Designing a minibinder for a bacterial four-helix bundle protein

The target was a four-helix bundle protein from bacteria, and the binder was a helical miniprotein of 89 residues. Every structure and every change in binding described here was predicted by computation, and none was checked by experiment.

Target sequence: MQNFTLYQKIDDMSNYLFPVVERFPKSEKFALCTQIKNCVHTMIMNVIRMQKIHPKNIREKLRWARETDCRLEMLQHFIRHAHSRRYLSNKRLRLITEKLVELGRIIGGLIRRFSGAHS

Starting binder sequence: MDEELRELAMALEIAFIIGDVLEALEEFYEAGKKRGYTDNEIVEKYLDSVDWEELKEEGFNITREQMEEAVREALKELKEANGIEDDDE

Folding the sequences together gives this model.
């Protein structure tokens, strides 16, 4: 598969992120750890939704791009929360943030393309 | 390129970003063939439509050459799935 797609970039982030959050204290297993994983899985599901929507149906693709962006913001919130609780080192926070910023650029680019597609 | 073909090219670019290209490629390819373009001309028209600087700014560090390889591979898959023969160049 192509390694530059939004799907692949989210999947690659999850491969880095999930082992890290699994090391959080056991009290977070069904709390913050689950919340982070659910955010990422919802982002993946929204990309799959965009894939299933007809190429010309830009309005529905825009809906799911916006939902993905919303979940990215929630993910950033959870990551900052994990860092404030000292579950993440400054180094890990920086690496995760770089991946999230990259995803934000891609999703923003999609939203701009969908918003500019008028007849 | 006319407006219909530009719209299809944009849909194909979006499909490459999302990761599901074959349906969008089929529509672009068929529209190109209706206009009398060869396979190579269709590939080049798509590649010429791409704003490479915008893609780079949006986090896609893909070159024209890498995208061409992806498009040609996808076109090969499309032709095999639909039983389409190569045109003569």
């Amino acid at each position: 598969m192509q390694n530059f797609t939004l799907y692949q970039k989210i999947d690659d982030m999850s491969n880095y992120l999930f082992p890290v959050v699994e090391r959080f204290p056991k009290s977070e297993k069904f709390a913050l750890c689950t919340q982070i994983k659910n955010c990422v899985h919802t982002m993946i599901m929204n990309v799959i939704r965009m894939q299933k929507i007809h190429p010309k149906n830009i309005r529905e693709k825009l809906r799911w791009a916006r939902e993905t962006d919303c979940r990215l913001e929630m993910l950033q919130h959870f990551i900052r929360h994990a860092h404030s609780r000292r579950y993440l080192s400054n180094k890990r926070l920086r690496l995760i943030t770089e991946k999230l910023v990259e995803l934000g650029r891609i999703i923003g680019g999609l939203i701009r393309r969908f918003s500019g597609a008028h007849s | 390129m006319d407006e219909e073909l530009r719209e299809l090219a944009m849909a194909l670019e979006i499909a490459f970003i999302i990761g599901d290209v074959l349906e969008a490629l089929e529509e672009f390819y068929e529209a190109g063939k209706k206009r009398g373009y060869t396979d190579n001309e269709i590939v080049e028209k798509y590649l010429d439509s791409v704003d490479w600087e915008e893609l780079k700014e949006e986090g896609f560090n893909i070159t024209r050459e890498q995208m061409e390889e992806a498009v040609r591979e996808a076109l090969k898959e499309l032709k095999e799935a639909n039983g389409i023969e190569d045109d003569d160049e």

In the starting model, the binder's first helix lay against a largely nonpolar surface. Binder I14, I17 and I18 together covered target M50, L110, R113 and F114, while backbone hydrogen bonds tied binder I17 to target L6 and binder I18 and G19 to target Q51. The second helix met the target's loop at H54 and P55. Elsewhere, binder E58 formed salt bridges with target R112 and R113, binder F60 rested on target I106, and binder F16 and I62 touched target F4.

1. The variant with A to L at position 11 and A to N at position 70, modelled with the target, was seemingly a much stronger binder. In the first helix, the alanine had touched target P55, whereas the longer leucine reached K56 and I58, plausibly burying more nonpolar surface. In the fifth helix, binder N70 settled against target M1. Binder E27 also gained a salt bridge to target K56, and binder M67 met target F4. Neither mutation could be credited alone, and both entered the running best.

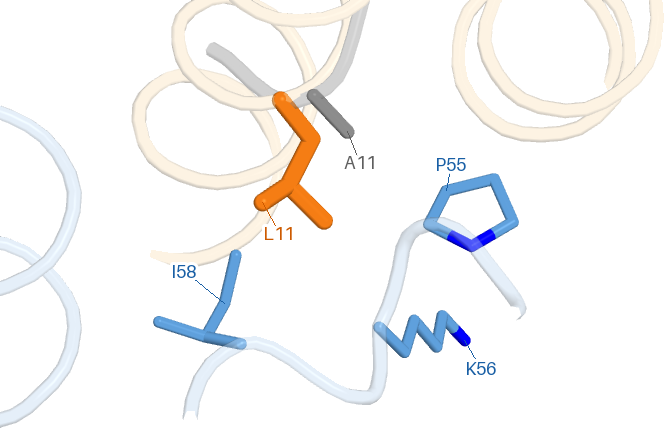
A to L at position 11 beside target P55, K56 and I58, with the old side chain in gray, the new one in orange and target residues in blue. Here and below, any dashes link polar atoms that lie close in one sampled model; the text counts only contacts that most of the models share.

2. After E to D at position 27 and E to W at position 54, the binder was predicted to hold the target far more loosely than the running best. The shorter aspartate lost the salt bridge to target K56. In the fourth helix, tryptophan lay against target G109 and R113, replacing salt bridges to R112 and R113. Binder I17 and I18 lost some packing too, so the bulky ring may have disturbed the wider fit.

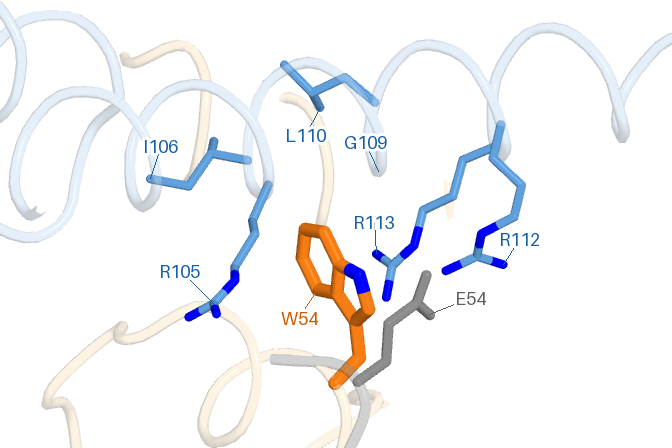
E to W at position 54, with target G109, R112 and R113.

3. With G to F at position 59, I to E at position 62 and E to D at position 73, the modelled association seemed to deteriorate. The new phenylalanine touched target I106, but the glycine's backbone hydrogen bond to target K9 was gone. Binder E62 stayed against target F4, where a charge probably suited the aromatic ring less than isoleucine had. Binder position 73 had little contact in either form.

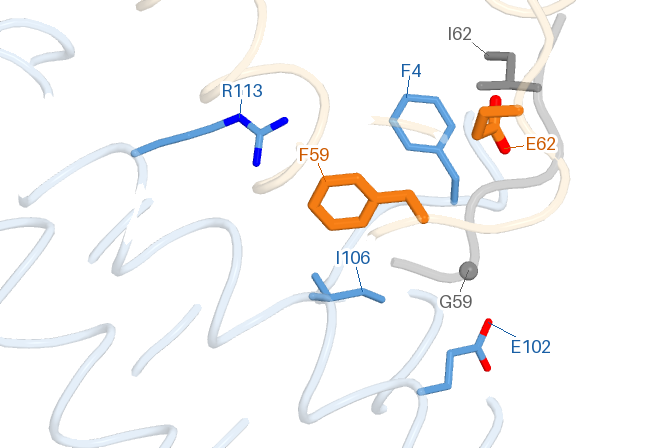
G to F at position 59 and I to E at position 62, with target F4, E102 and I106.

4. I to R at position 14 and G to M at position 59 sharply reduced predicted target engagement relative to the running best. The candidate had no reliable bound arrangement, so its new contacts were unknown. Binder I14 had lain against target R113 and F114, and an arginine there may have both spoiled the packing and repelled R113, though the loop methionine could also have contributed.

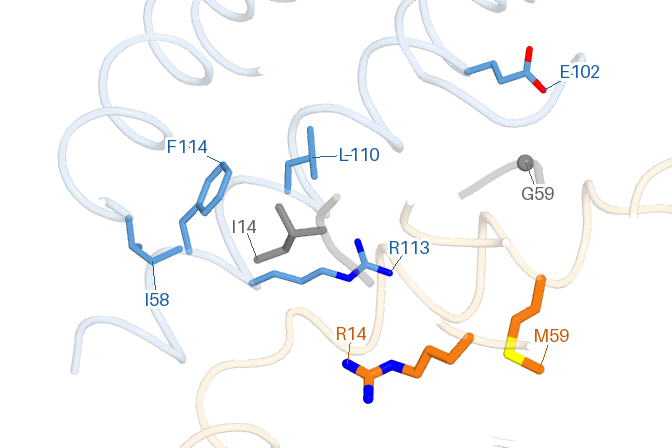
I to R at position 14 and G to M at position 59, laid onto the earlier design's pose near target E102, R113 and F114.

5. The computed interaction of the candidate with G to P at position 19 and A to R at position 24 lost much of its strength against the running best. The binder could not be placed with confidence. Its G19 had occupied the turn after the first helix, near target T5 and Q51, and its A24 had fitted against target P55. Proline may have strained the turn, or arginine may have been too large for the alanine's space.

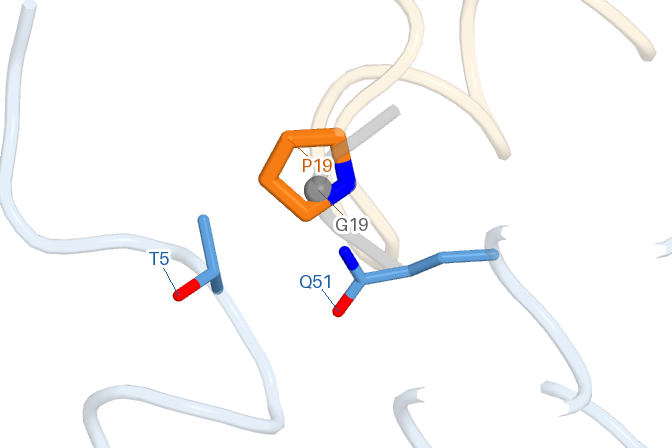
G to P at position 19, with target T5 and Q51.

6. E to Q at position 54 and N to D at position 70, placed in the running best, seemed inconsequential for predicted binding. Glutamine gave up the salt bridges to target R112 and R113 but still leaned on R113. Aspartate left target M1 and only grazed F4. The charge at binder position 54 therefore looked dispensable, suggesting that its removal alone did not explain candidate 2. Neither mutation was kept.

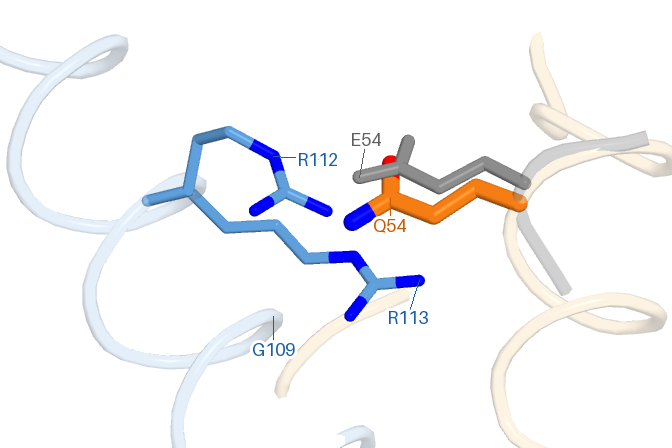
E to Q at position 54, with target G109, R112 and R113.

7. Modelled in the complex, the variant with I to H at position 18 and D to P at position 20 was seemingly a much weaker binder. No dependable binding geometry emerged. Binder I18 had nestled among target M50, Q51 and L110, and binder D20 had also touched Q51. Histidine was probably too polar for that mostly greasy patch, and proline may have distorted the adjoining loop.

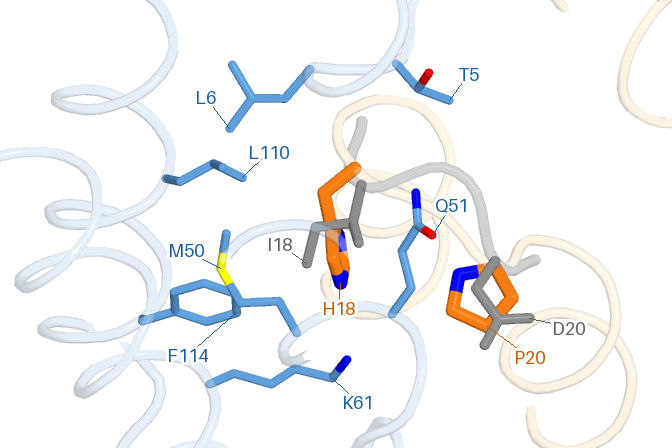
I to H at position 18 and D to P at position 20, with target M50, Q51 and L110.

8. After E to A at position 23, K to A at position 34 and E to D at position 58, the binder was expected to grip more loosely than the running best. Binder A23 still touched target P55 but could not make the glutamate's hydrogen bond to H54. Binder D58 kept the salt bridges to target R112 and R113 while losing contact with I106, and binder position 34 had no lasting contact either way. The missing hydrogen bond was a plausible cause, although it was not tested alone.

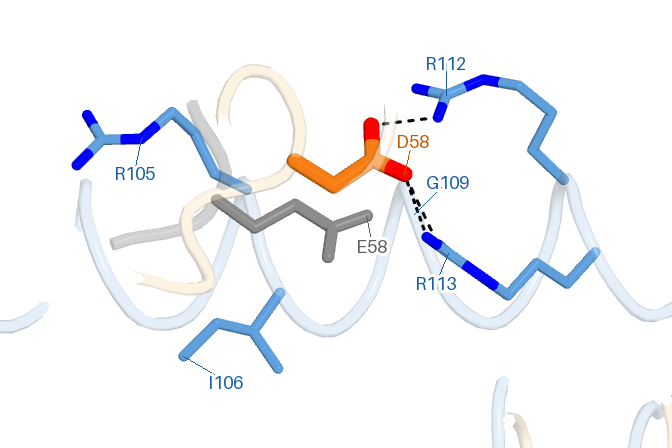
E to D at position 58, with target I106, R112 and R113.

9. With I to L at position 18, D to N at position 20 and F to I at position 60, the predicted association seemed to improve. Leucine touched less of the target but preserved the packing against M50 and the backbone hydrogen bond to Q51. Asparagine, whose amide can donate a hydrogen bond as aspartate cannot, added one to the backbone of target Q51. Binder I60 stayed on target F4 and I106 and let go of K9. The new hydrogen bond may have helped, and all three mutations were carried forward together.

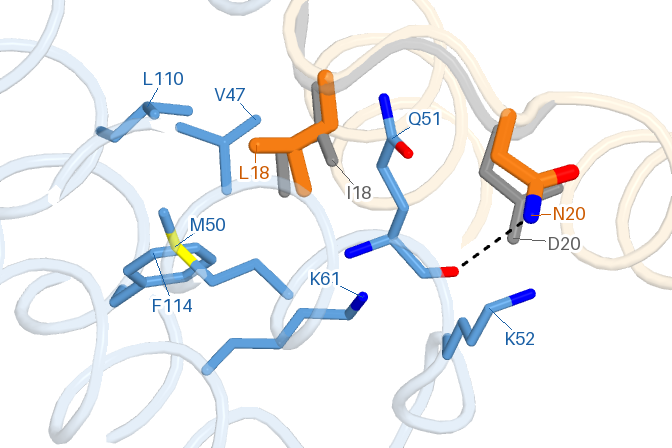
I to L at position 18 and D to N at position 20, with target M50, Q51 and L110.

10. E to D at position 58 and N to A at position 70 left computed target engagement comparable to the running best. Aspartate retained the salt bridges to target R112 and R113 and gained a backbone hydrogen bond with I106, while alanine touched target Q2. Binder E27 and I60 lost packing against target K56 and I106, respectively. The gains and losses may have cancelled, and the running best stayed as it was.

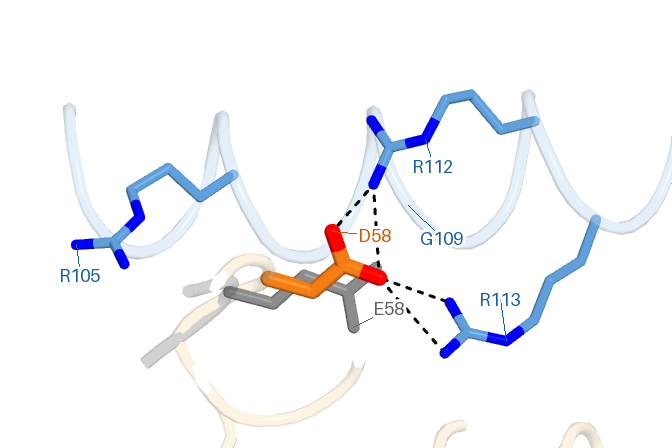
E to D at position 58, with target R105, G109, R112 and R113.

11. The modelled interaction of the candidate with A to D at position 15 and I to L at position 17 lost strength against the running best. Aspartate made a salt bridge to target K61 where alanine had made no regular contact, and leucine kept the contacts with target L6, L110 and R113. These local contacts did not explain the decline, though binder M10 and E27 lost packing against target A117 and K56, perhaps reflecting a shift in fit.

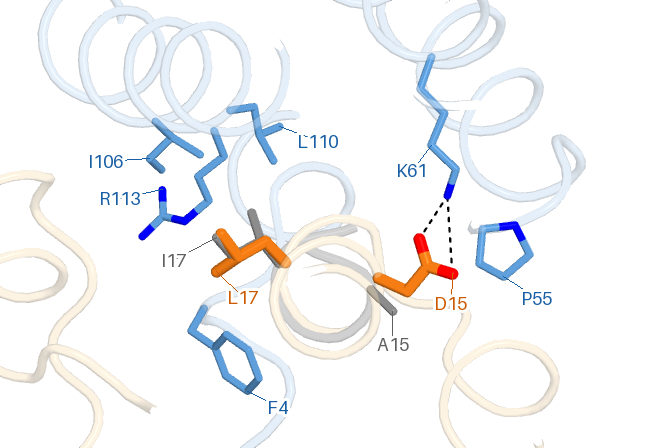
I to L at position 17 and A to D at position 15, with target K61, L110 and R113.

12. Introduced into the running best, E to D at position 58 and G to A at position 59 seemed favorable to predicted binding. Aspartate again paired with target R112 and R113. The glycine had only brushed target K9 and E102, whereas alanine, with its added methyl group, sat against E102 and R105. Earlier candidates containing binder D58 had brought no gain, which hinted at a role for the alanine without isolating it. Both mutations joined the running best.

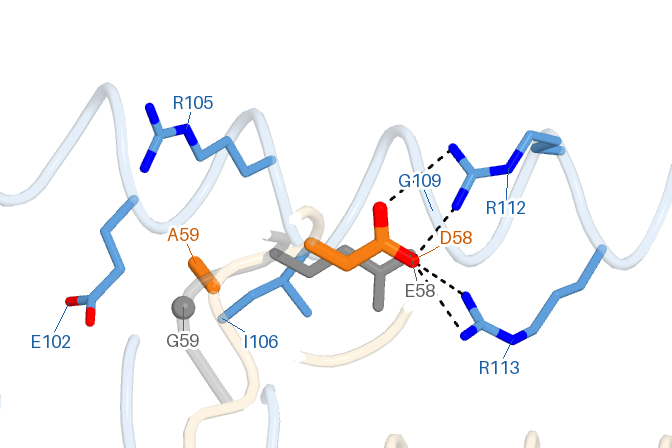
E to D at position 58 and G to A at position 59, with target E102, R105, R112 and R113.

13. The variant with L to V at position 18, G to R at position 19 and E to W at position 27 was, as modelled, a far weaker binder. Its position on the target was uncertain. Tryptophan could not have reproduced the salt bridge from binder E27 to target K56. Valine may also have been too short to reach target M50, and arginine may have suited the turn less than glycine.

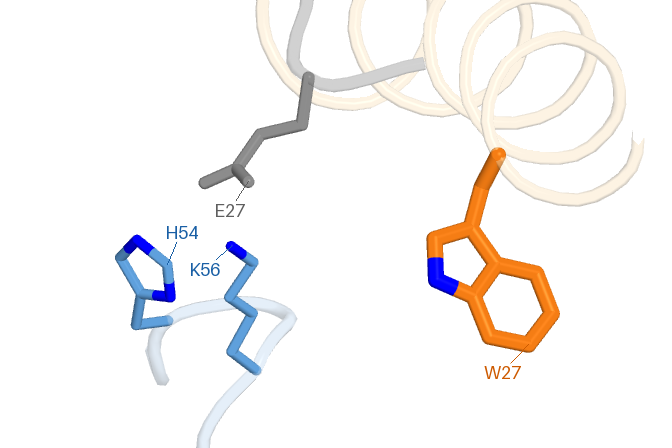
E to W at position 27, laid onto the earlier design's pose beside target H54 and K56.

14. After L to K at position 18 and N to Q at position 70, the binder was predicted to hold on much more loosely than the running best. No convincing complex formed in the model. Binder L18 had rested on target M50, and binder N70 on target M1. Since position 70 had tolerated other residues, the likelier problem was lysine's charge in a nonpolar site.

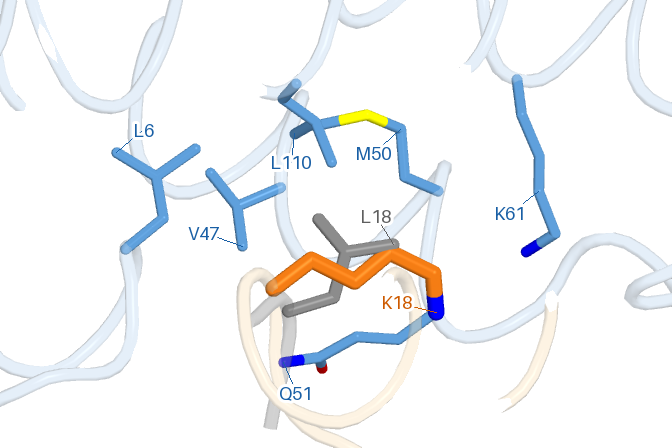
L to K at position 18, with target V47, M50, K61 and L110.

15. With I to M at position 60 and Q to T at position 66, the computed association seemed to deteriorate greatly. This candidate also lacked a trustworthy placement. Binder I60 had touched target F4, while binder Q66 had scarcely reached target Q2. Flexible methionine might have supported the loop less well than isoleucine or phenylalanine, but the earlier contacts did not account for so large a loss.

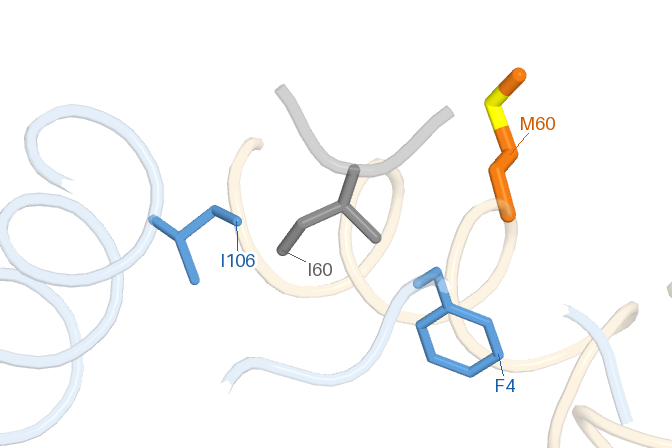
I to M at position 60, laid onto the earlier design's pose beside target F4 and I106.

16. L to Q at position 18, N to H at position 20 and L to Q at position 55 greatly reduced predicted engagement relative to the running best. Binder Q18 kept the contacts with target M50 and Q51 but brought a polar amide into a site that appeared to prefer hydrocarbon. Histidine still touched target Q51 but lost the hydrogen bond to its backbone. Binder position 55 only skimmed target R113 in either form, so any effect there may have acted through the binder's own fold.

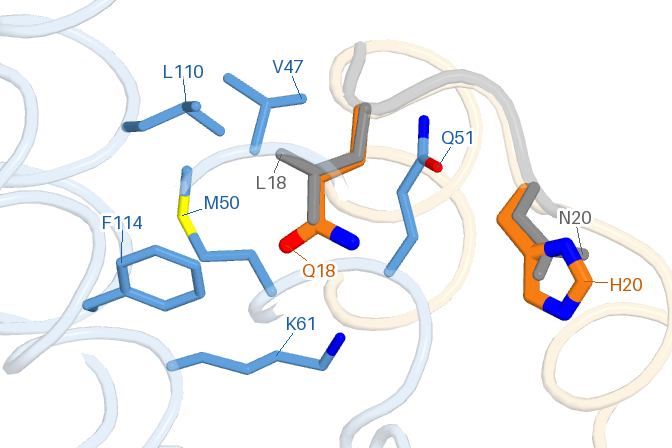
L to Q at position 18 and N to H at position 20, with target M50, Q51 and L110.

The best design overall was candidate 12, which combined L11, L18, N20, D58, A59, I60 and N70. Its interface was modelled with confidence, and it was predicted to bind far better than the starting design.

Final binder sequence: MDEELRELAMLLEIAFILGNVLEALEEFYEAGKKRGYTDNEIVEKYLDSVDWEELKEDAINITREQMEENVREALKELKEANGIEDDDE

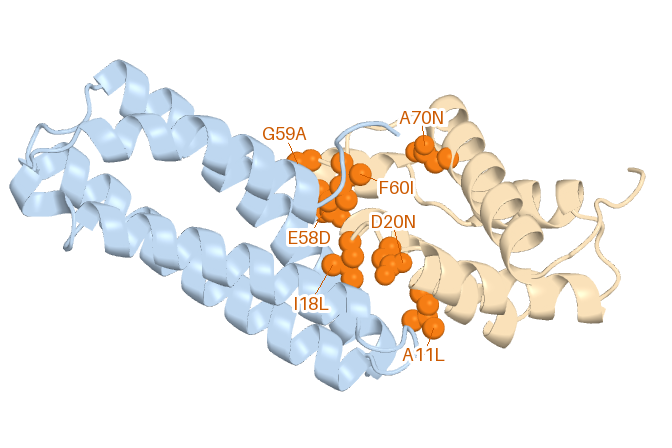
The whole final complex, with the target in pale blue, the binder in pale orange and the side chains that differ from the start as orange spheres.

Taken together, the predictions favored a nonpolar face on the binder's first helix: leucine at position 11 against target P55, K56 and I58, isoleucines at 14 and 17 against target L110, R113 and F114, and leucine or isoleucine at 18 against target M50. Another nonpolar group, binder F16, I60, I62 and M67, gathered around target F4.

Around these patches, the favored design placed asparagine at binder position 20 for the backbone of target Q51, and glutamates at 23 and 27 for target H54 and K56. Either acidic residue at binder position 58 could pair with target R112 and R113, and a small alanine at 59 fitted against target E102 and R105. The charge at binder position 54 and the choice at 70 appeared to matter less.

Because mutations always came in groups, the things to avoid remained inferences. The predictions disfavored binders with polar or charged residues at positions 14, 18 or 62, proline at 19 or 20, shortened side chains at 23 or 27, or much bulkier ones at 24, 27, 54 or 59.